Target, the UPF0235 protein ENW98_07385 from Chloroflexota (possibly a single domain): MLYGRPSVRMHTQIMVQVQPNASRDEVKGFQDGILRVRIAAPPVEGKANKRLIEFLSEVLHVPKTRITLKKGLSSKRKSVTIEGLTMAEISERVNSI

Starting nanobody, numbered sequentially rather than by an antibody scheme: QVQLVETGGGSVQAGDSLTLSCAASERLTNSNVTGWYRQVPGKEREPVAALFPALNATNYADSVEGRFTISRDNAKNTMYLRMSSLKPEDTAVYYCAAGFLLNHKLTYDYWGQGTQVTVSS

The predicted pose of the binder on its target:
Amino acid sequence: MLYGRPSVRMHTQIMVQVQPNASRDEVKGFQDGILRVRIAAPPVEGKANKRLIEFLSEVLHVPKTRITLKKGLSSKRKSVTIEGLTMAEISERVNSI
Amino acid sequence: QVQLVETGGGSVQAGDSLTLSCAASERLTNSNVTGWYRQVPGKEREPVAALFPALNATNYADSVEGRFTISRDNAKNTMYLRMSSLKPEDTAVYYCAAGFLLNHKLTYDYWGQGTQVTVSS
């Protein structure tokens, strides 16, 4: 029986592509190695980014303080670090992969 | 059968850097994740890092975040773990592994024999 052993806490970094000005917040899934997300917030950088963190916190069931936006490749594409979840757990919670 | 062989282990002092290499005997076309694990005698293997190339994603254990970097060179069928700012608690046998993430489950099918890393204070 392998259940119950302590797990090492992990940090996971993923790439997220954000579509602002959406009618609702929505995870579209991974496409070409990028998690596509729609955000119901204007594309003013502070507002869309704040809502993205809030939405990912809700979807992944982790506190917002464990979600960090790091260097992005563009205004729509973000590097996101999630503390305390493995890639397998993220995959399950976004129901994609 | 794919064979994984680790090299680059050794004895160093705290604060030093090492890079571990993991050579695959043939192309790893039937895996979509590569990872590094470590084991201290008397304890279970623990995850250190994983790379999901098709997902542009990486995992790192909290204890190595910011110090270790996992990478891959597809042309050489070789995976790497660059370890910097090494600490005595990083002392372990390091194993590379390859497998896949499917249906939200991570499975490693191929394992190396391990390479010893010893960090003295």

The site spans target strands, loops and a helix. Binder Thr58, Tyr60 and Asp62 pair backbone to backbone with target Gln13, His11 and Arg9. The binder's CDR2 loop covers hydrophobic target residues Phe30 and Met87, while CDR3 meets the helix around Ala88, Ser91 and Asn95. Below, changed residues always belong to the binder and their contact partners to the target. All structures and binding effects are computed, not measured in a laboratory.

## Variant 1: Ala54→Gly + His104→Asn

In CDR2, Ala54 shares a backbone hydrogen bond with target Gly33. In CDR3, His104 hydrogen-bonds to Ser91 and touches Glu92, Asn95 and Ser96. With both replaced, the binder is predicted to underperform the parent sequence, meaning the best design so far. Asn104 bonds to Ser91 and Asn95, but Gly54 loses its backbone bond. Glycine's flexibility may contribute, though neither change is isolated.

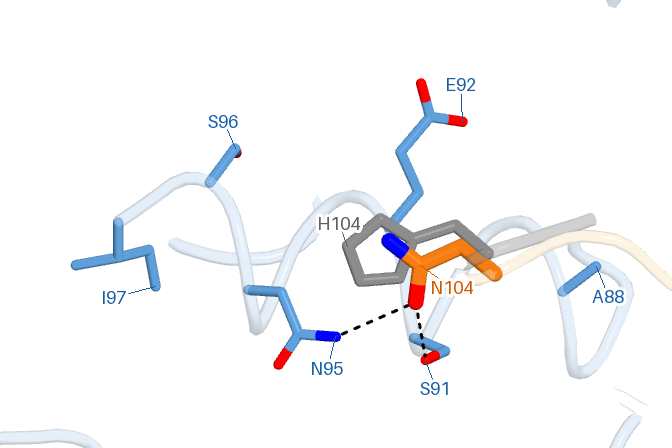
His104→Asn near target Ser91 and Asn95, with the old side chain gray, the new one orange and target residues blue. Only one of the repeated predictions is pictured each time, with dashes for its possible hydrogen bonds; the text follows the consensus of the predictions, so the two can differ.

## Variant 2: Leu55→Phe + Thr58→Val + His104→Ser

In CDR2, Leu55 touches target Phe30, Met87 and Ile97, and Thr58 pairs with Gln13; His104 lies against the helix. If all three are changed, predicted binding goes up, and this becomes the parent sequence. Phe55 rests on Phe30 and Met87, Val58 adds packing against Gln13, and Ser104 hydrogen-bonds to Ser91, Asn95 and the Glu92 backbone. A small hydroxyl plausibly suits this polar surface, but the credit cannot be divided.

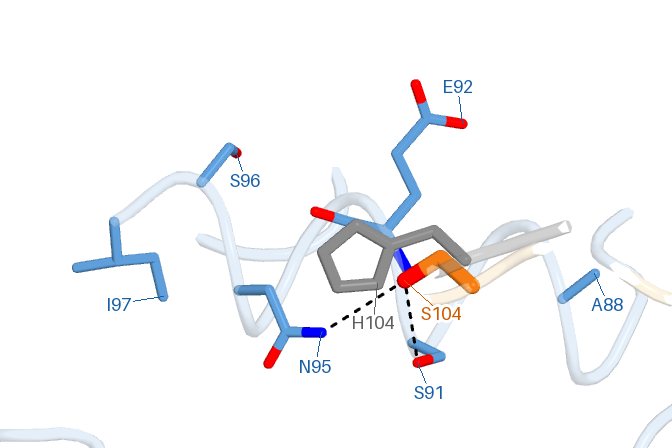
His104→Ser near target Ser91, Glu92 and Asn95.

## Variant 3: Ala54→Ser + Leu101→Ala

Ala54 now only grazes target Asp32 and Gly33, while CDR3 Leu101 covers Met87 and Ala88. For this variant, computed affinity declines sharply. Ser54 makes a backbone bond to Gly33, but Ala101 has no lasting contact and binder Ser104 loses its Asn95 bond. Lost hydrophobic bulk at 101 is a possible cause.

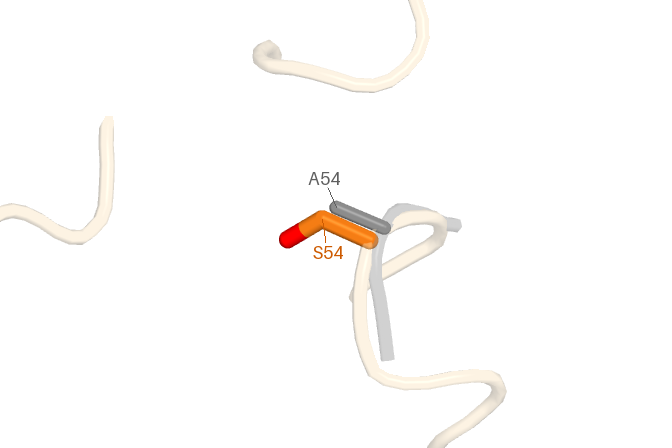
Ala54→Ser, with no target residue near enough to draw.

## Variant 4: Phe52→Trp

Phe52, in CDR2, lies against target Met87. The tryptophan variant shows greatly reduced modelled binding. Trp52 reaches Ala88 as well, but binder Leu101 leaves Met87 and Ser104 loses its Ser91 bond. The larger ring may disturb how neighbouring residues meet the helix.

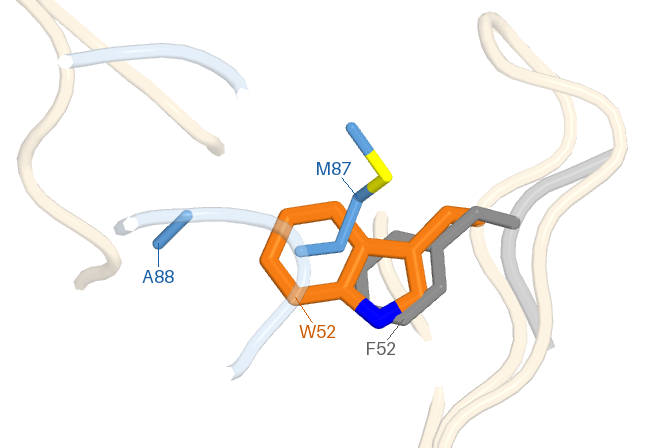
Phe52→Trp beside target Met87 and Ala88.

## Variant 5: Phe52→Ile

A branched aliphatic side chain replaces the ring on target Met87. The predicted affinity conferred by Phe52→Ile trails that of the parent sequence by a wide margin. Ile52 still touches Met87, while binder Asn59 loses target Met10. Hydrophobicity alone seems insufficient; methionine often packs well against an aromatic face.

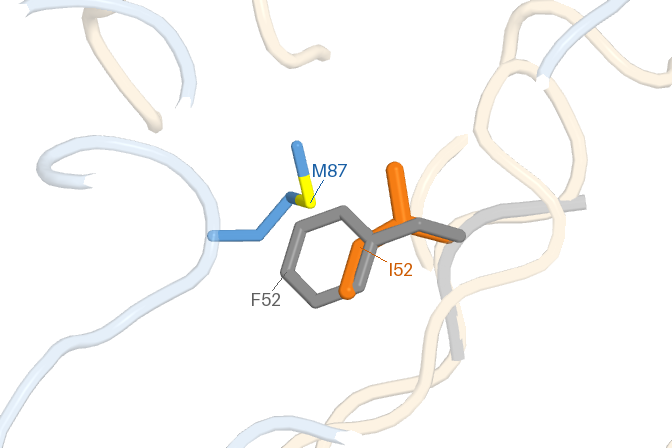
Phe52→Ile beside target Met87.

## Variant 6: Val58→Thr

Val58 pairs with the backbone of target Gln13 and also packs against that residue. With threonine restored, the target is expected to be engaged about as well as by the parent sequence, which is retained. The packing disappears but the backbone bond survives, suggesting that valine's extra contact matters little.

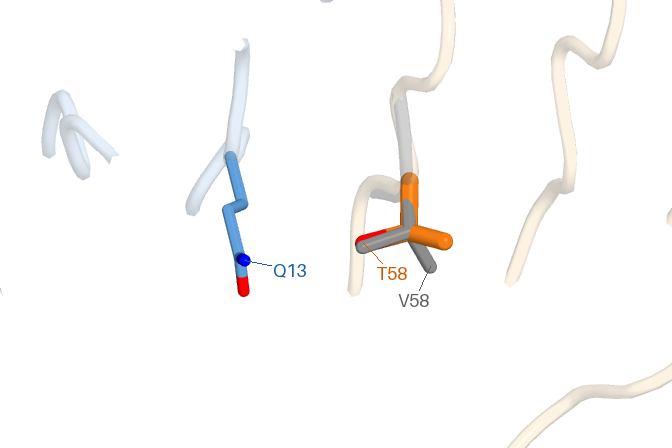
Val58→Thr beside target Gln13.

## Variant 7: Phe52→His

A smaller, more polar ring replaces the phenyl group on target Met87. Assessed computationally, this binder underperforms the parent sequence. His52 keeps the contact, but binder Asn59 loses target Met10 and its bond to the Met87 backbone. The penalty is milder than with tryptophan or isoleucine, perhaps because histidine better approximates phenylalanine's shape.

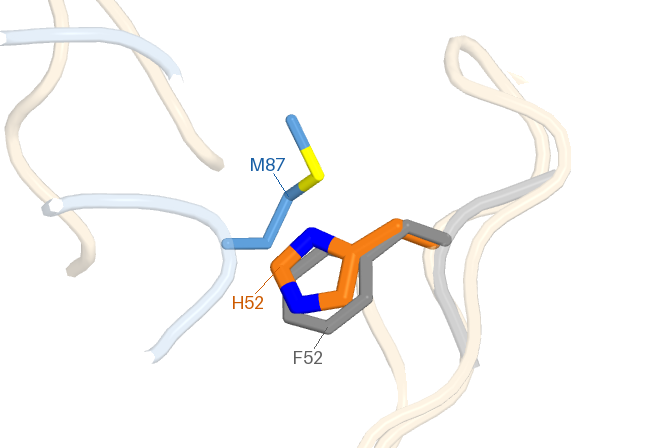
Phe52→His beside target Met87.

## Variant 8: Ser104→Arg

Ser104 hydrogen-bonds to target Ser91, Asn95 and the Glu92 backbone. If arginine takes its place, predicted binding goes down steeply. Arg104 merely rests against Glu92, forming no salt bridge despite the opposite charges. It is probably too long to reproduce serine's close-range bonds.

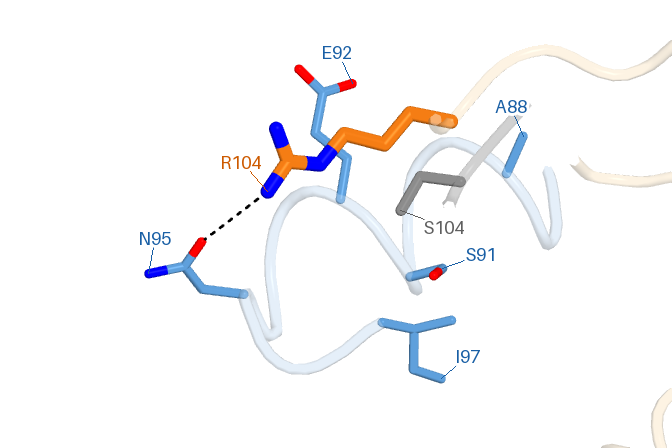
Ser104→Arg near target Ser91, Glu92 and Asn95.

## Variant 9: Ser104→Val

This change removes the hydroxyl facing target Ser91 and Asn95 while keeping the side chain compact. For this variant, modelled affinity declines. Val104 still touches Ser91 and Glu92 but makes no hydrogen bonds, which suggests that the position needs polarity as well as small size.

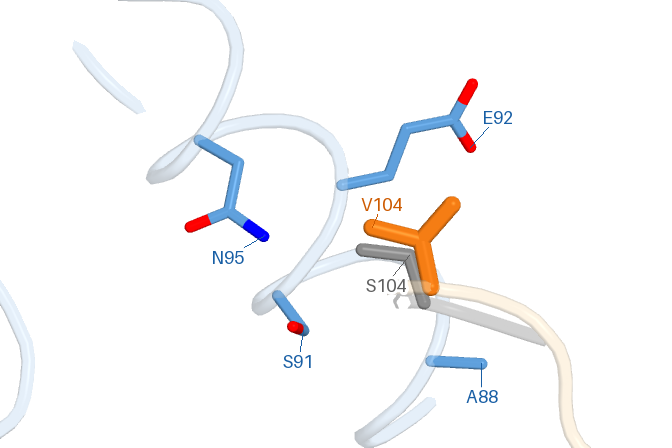
Ser104→Val near target Ser91, Glu92 and Asn95.

## Variant 10: Phe52→Pro + Val58→Asn

Phe52 contacts target Met87, and Val58 pairs with Gln13. The variant shows greatly reduced predicted binding. It cannot be placed reliably on the target, so its contacts are unknown. Proline removes the aromatic ring and may distort CDR2, while asparagine generally suits a strand less well than valine.

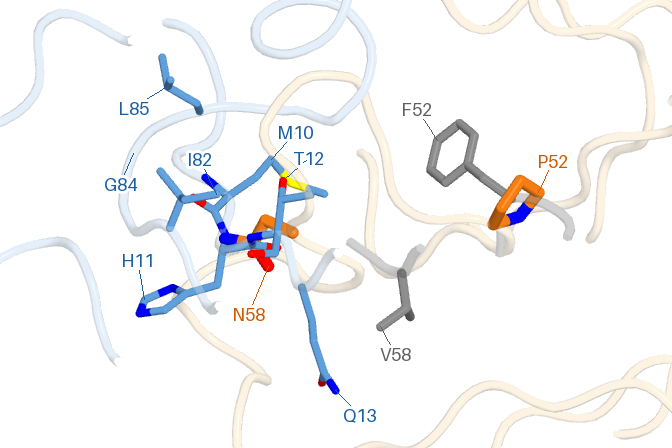
Phe52→Pro + Val58→Asn laid onto the parent sequence's pose, near target His11, Thr12 and Gln13.

## Variant 11: Ala57→Ile + Asn59→Thr

In CDR2, Ala57 touches target Ile14 and Met87; Asn59 touches Met10 and Thr86 and bonds to Thr12 and the Met87 backbone. The computed affinity conferred by this pair falls far below that of the parent sequence. No dependable binding arrangement emerges. Isoleucine may overfill alanine's space, although the changes are not separated here.

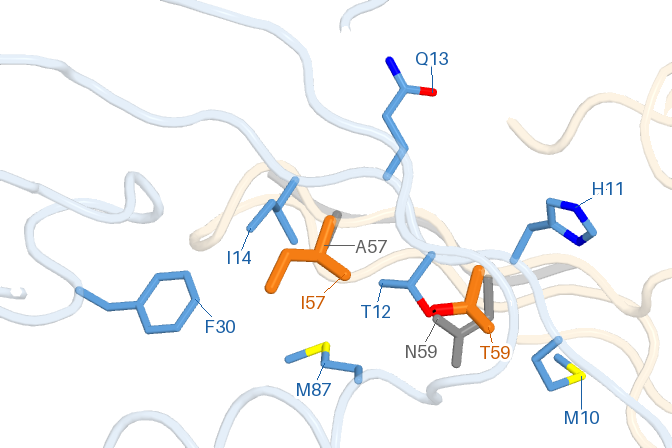
Ala57→Ile + Asn59→Thr near target Met10, Thr12, Ile14 and Met87.

## Variant 12: Phe55→Tyr + Leu101→Ile

Phe55 contacts target Phe30 and Met87, and Leu101 contacts Met87 and Ala88. With both changes in place, the target is predicted to be engaged less well than by the parent sequence. Tyr55 adds a hydrogen bond to Ser91, whereas Ile101 loses Met87. The new bond may not repay the cost of burying a hydroxyl or reshaping position 101.

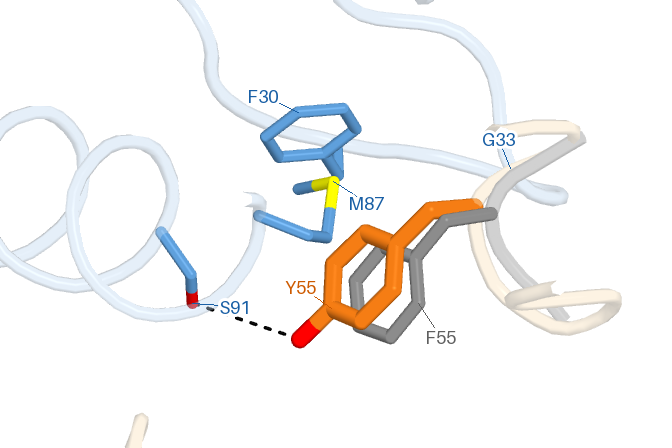
Phe55→Tyr near target Phe30, Met87 and Ser91.

## Variant 13: Phe55→Ile + Val58→Leu

Phe55 sits on target Phe30 and Met87, and Val58 on Gln13. Assessed with both changes, the modelled binder greatly underperforms the parent sequence. Both positions keep their partners, but binder Asn56 and Ser104 lose bonds to the Asp32 backbone and Asn95, respectively. Altered side-chain shapes may shift how the loops sit.

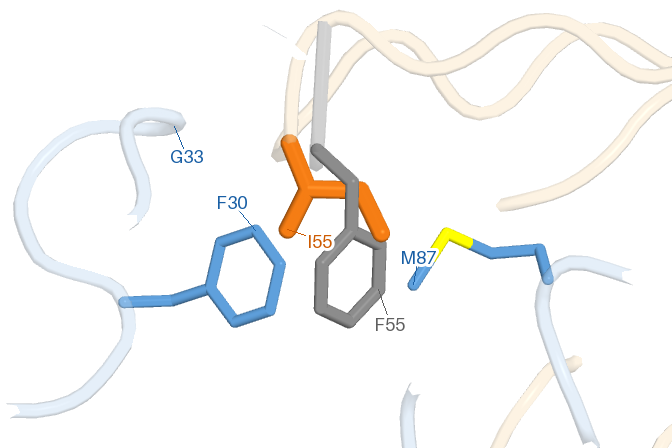
Phe55→Ile near target Phe30, Gly33 and Met87.

## Variant 14: Asn56→Tyr

Asn56, in CDR2, hydrogen-bonds to the backbone of target Asp32 and Gly33. If tyrosine replaces it, predicted binding goes up, and the change is carried forward. Tyr56 gives up those bonds and lies against Ile34. Covering this hydrophobic side chain is apparently worth more than polar contacts for which water competes.

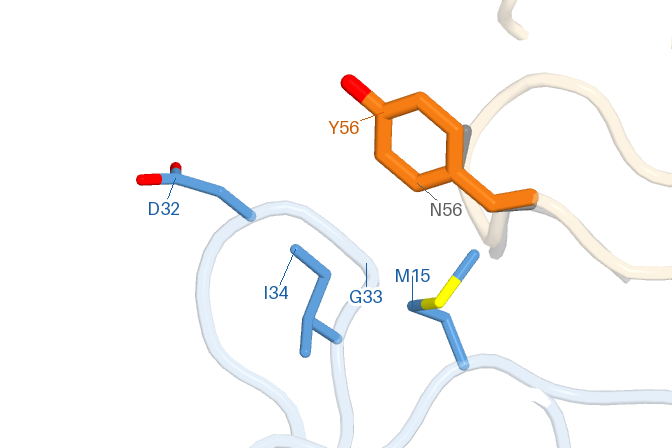
Asn56→Tyr near target Met15, Asp32, Gly33 and Ile34.

## Variant 15: Asn59→Thr + Leu102→Arg

Asn59 touches target Met10 and bonds to Thr12 and the Met87 backbone; CDR3 Leu102 has no persistent partner. For this variant, computed affinity improves, and both changes join the parent sequence. Thr59 keeps only Met10 and Thr12, while binder Tyr60 and Ala61 gain contacts with His11 and Met10, respectively. Threonine's preference for strands may settle this segment. Arg102 also lacks a stable contact, but could contribute indirectly.

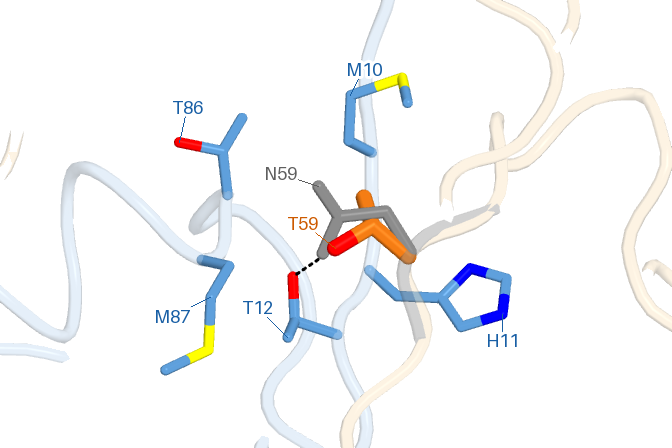
Asn59→Thr near target Met10, Thr12 and Met87.

## Variant 16: Phe55→Trp

Phe55 now touches target Phe30, Gly33 and Met87. The tryptophan variant shows essentially unchanged predicted binding, so phenylalanine stays. Trp55 has the same partners, suggesting room for a larger ring but no reward for it.

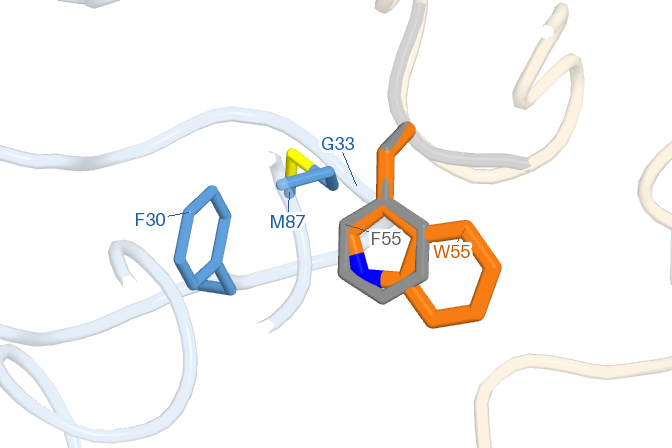
Phe55→Trp near target Phe30, Gly33 and Met87.

## Variant 17: Phe52→Gly + Thr59→Asn + Leu101→Arg

Phe52 contacts target Met87, Thr59 contacts Met10 and Thr12, and Leu101 contacts Ala88. The expected affinity conferred by these changes trails that of the parent sequence badly. The binder's placement is too uncertain to assign contacts. Removing a ring and introducing a charge plausibly undermines packing on the helix.

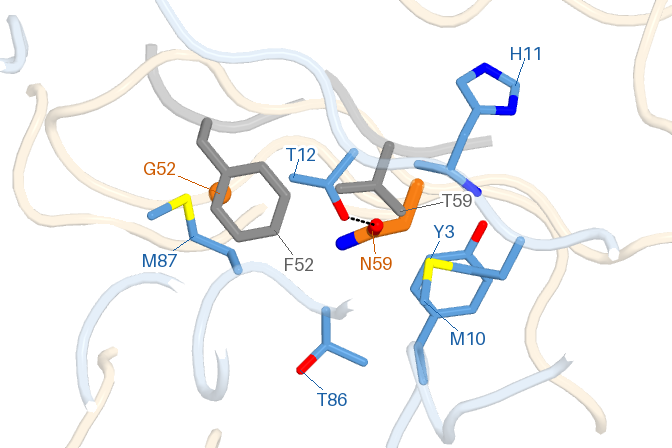
Phe52→Gly + Thr59→Asn near target Met10, Thr12 and Met87.

## Variant 18: Phe52→Ile

Phe52 still rests on target Met87 in the updated parent sequence. With isoleucine in place, modelled engagement of the target is worse, though the loss is smaller than in variant 5. Ile52 keeps Met87, and binder Ala57 regains contact with it. The contacts alone do not explain the decline.

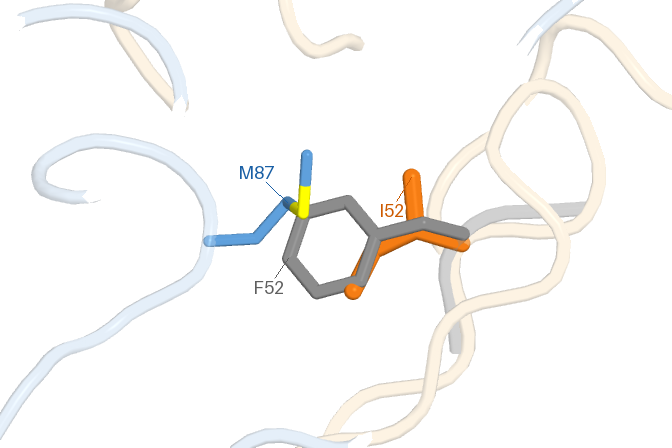
Phe52→Ile beside target Met87.

## Variant 19: Leu101→Ser + Leu106→Val

In CDR3, Leu101 presses against target Ala88, which Leu106 only brushes. With both replaced, the binder is predicted to underperform the parent sequence severely. Neither new residue holds a contact, and binder Ser104 loses Ser91. As in variant 3, shortening residue 101 may loosen CDR3, although neither variant isolates it.

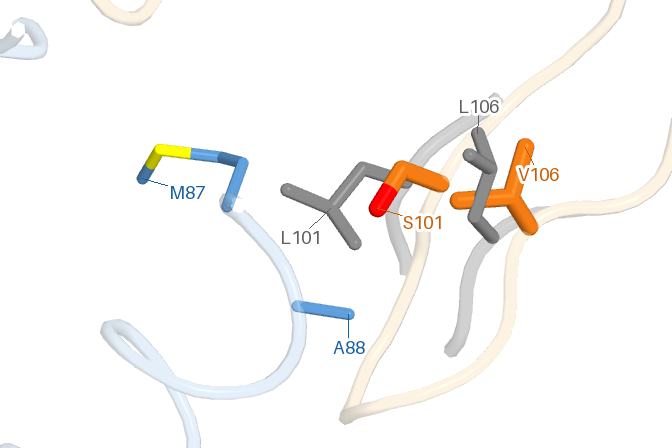
Leu101→Ser + Leu106→Val near target Met87 and Ala88.

## Final design and target preferences

Variant 15 is the best design, with predicted binding far better than that of the starting nanobody. It carries Leu55→Phe + Asn56→Tyr + Thr58→Val + Asn59→Thr + Leu102→Arg + His104→Ser.

Final sequence: QVQLVETGGGSVQAGDSLTLSCAASERLTNSNVTGWYRQVPGKEREPVAALFPAFYAVTYADSVEGRFTISRDNAKNTMYLRMSSLKPEDTAVYYCAAGFLRNSKLTYDYWGQGTQVTVSS

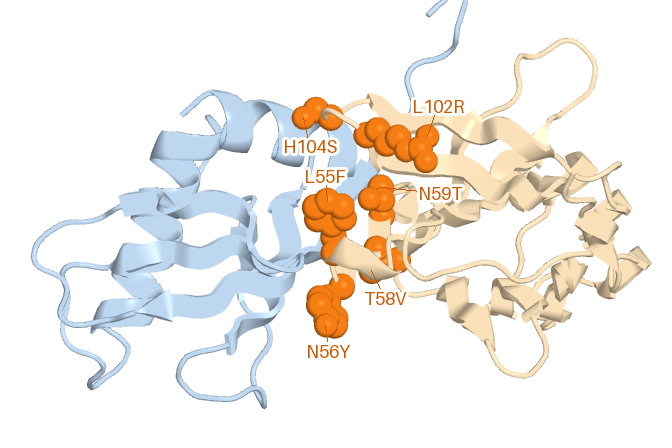
The final complex, with the target pale blue, the binder pale orange and side chains that differ from the start as orange spheres.

The predictions favor a binder whose residues 58 to 62 pair with the target backbone from Arg9 to Gln13, with valine or threonine at 58 and probably threonine at 59. They favor aromatic CDR2 side chains on the target's hydrophobic surface: Phe52 on Met87, phenylalanine or tryptophan at 55 on Phe30 and Met87, and Tyr56 on Met15 and Ile34. Along the target helix, they favor Leu101 on Ala88 and a small, polar Ser104 bonding to Ser91, Glu92 and Asn95.

They disfavor every tested replacement of binder Phe52, and a long or nonpolar side chain at 104. Less certainly, since the evidence comes from combined changes, they argue against enlarging Ala57 and against shrinking or charging Leu101.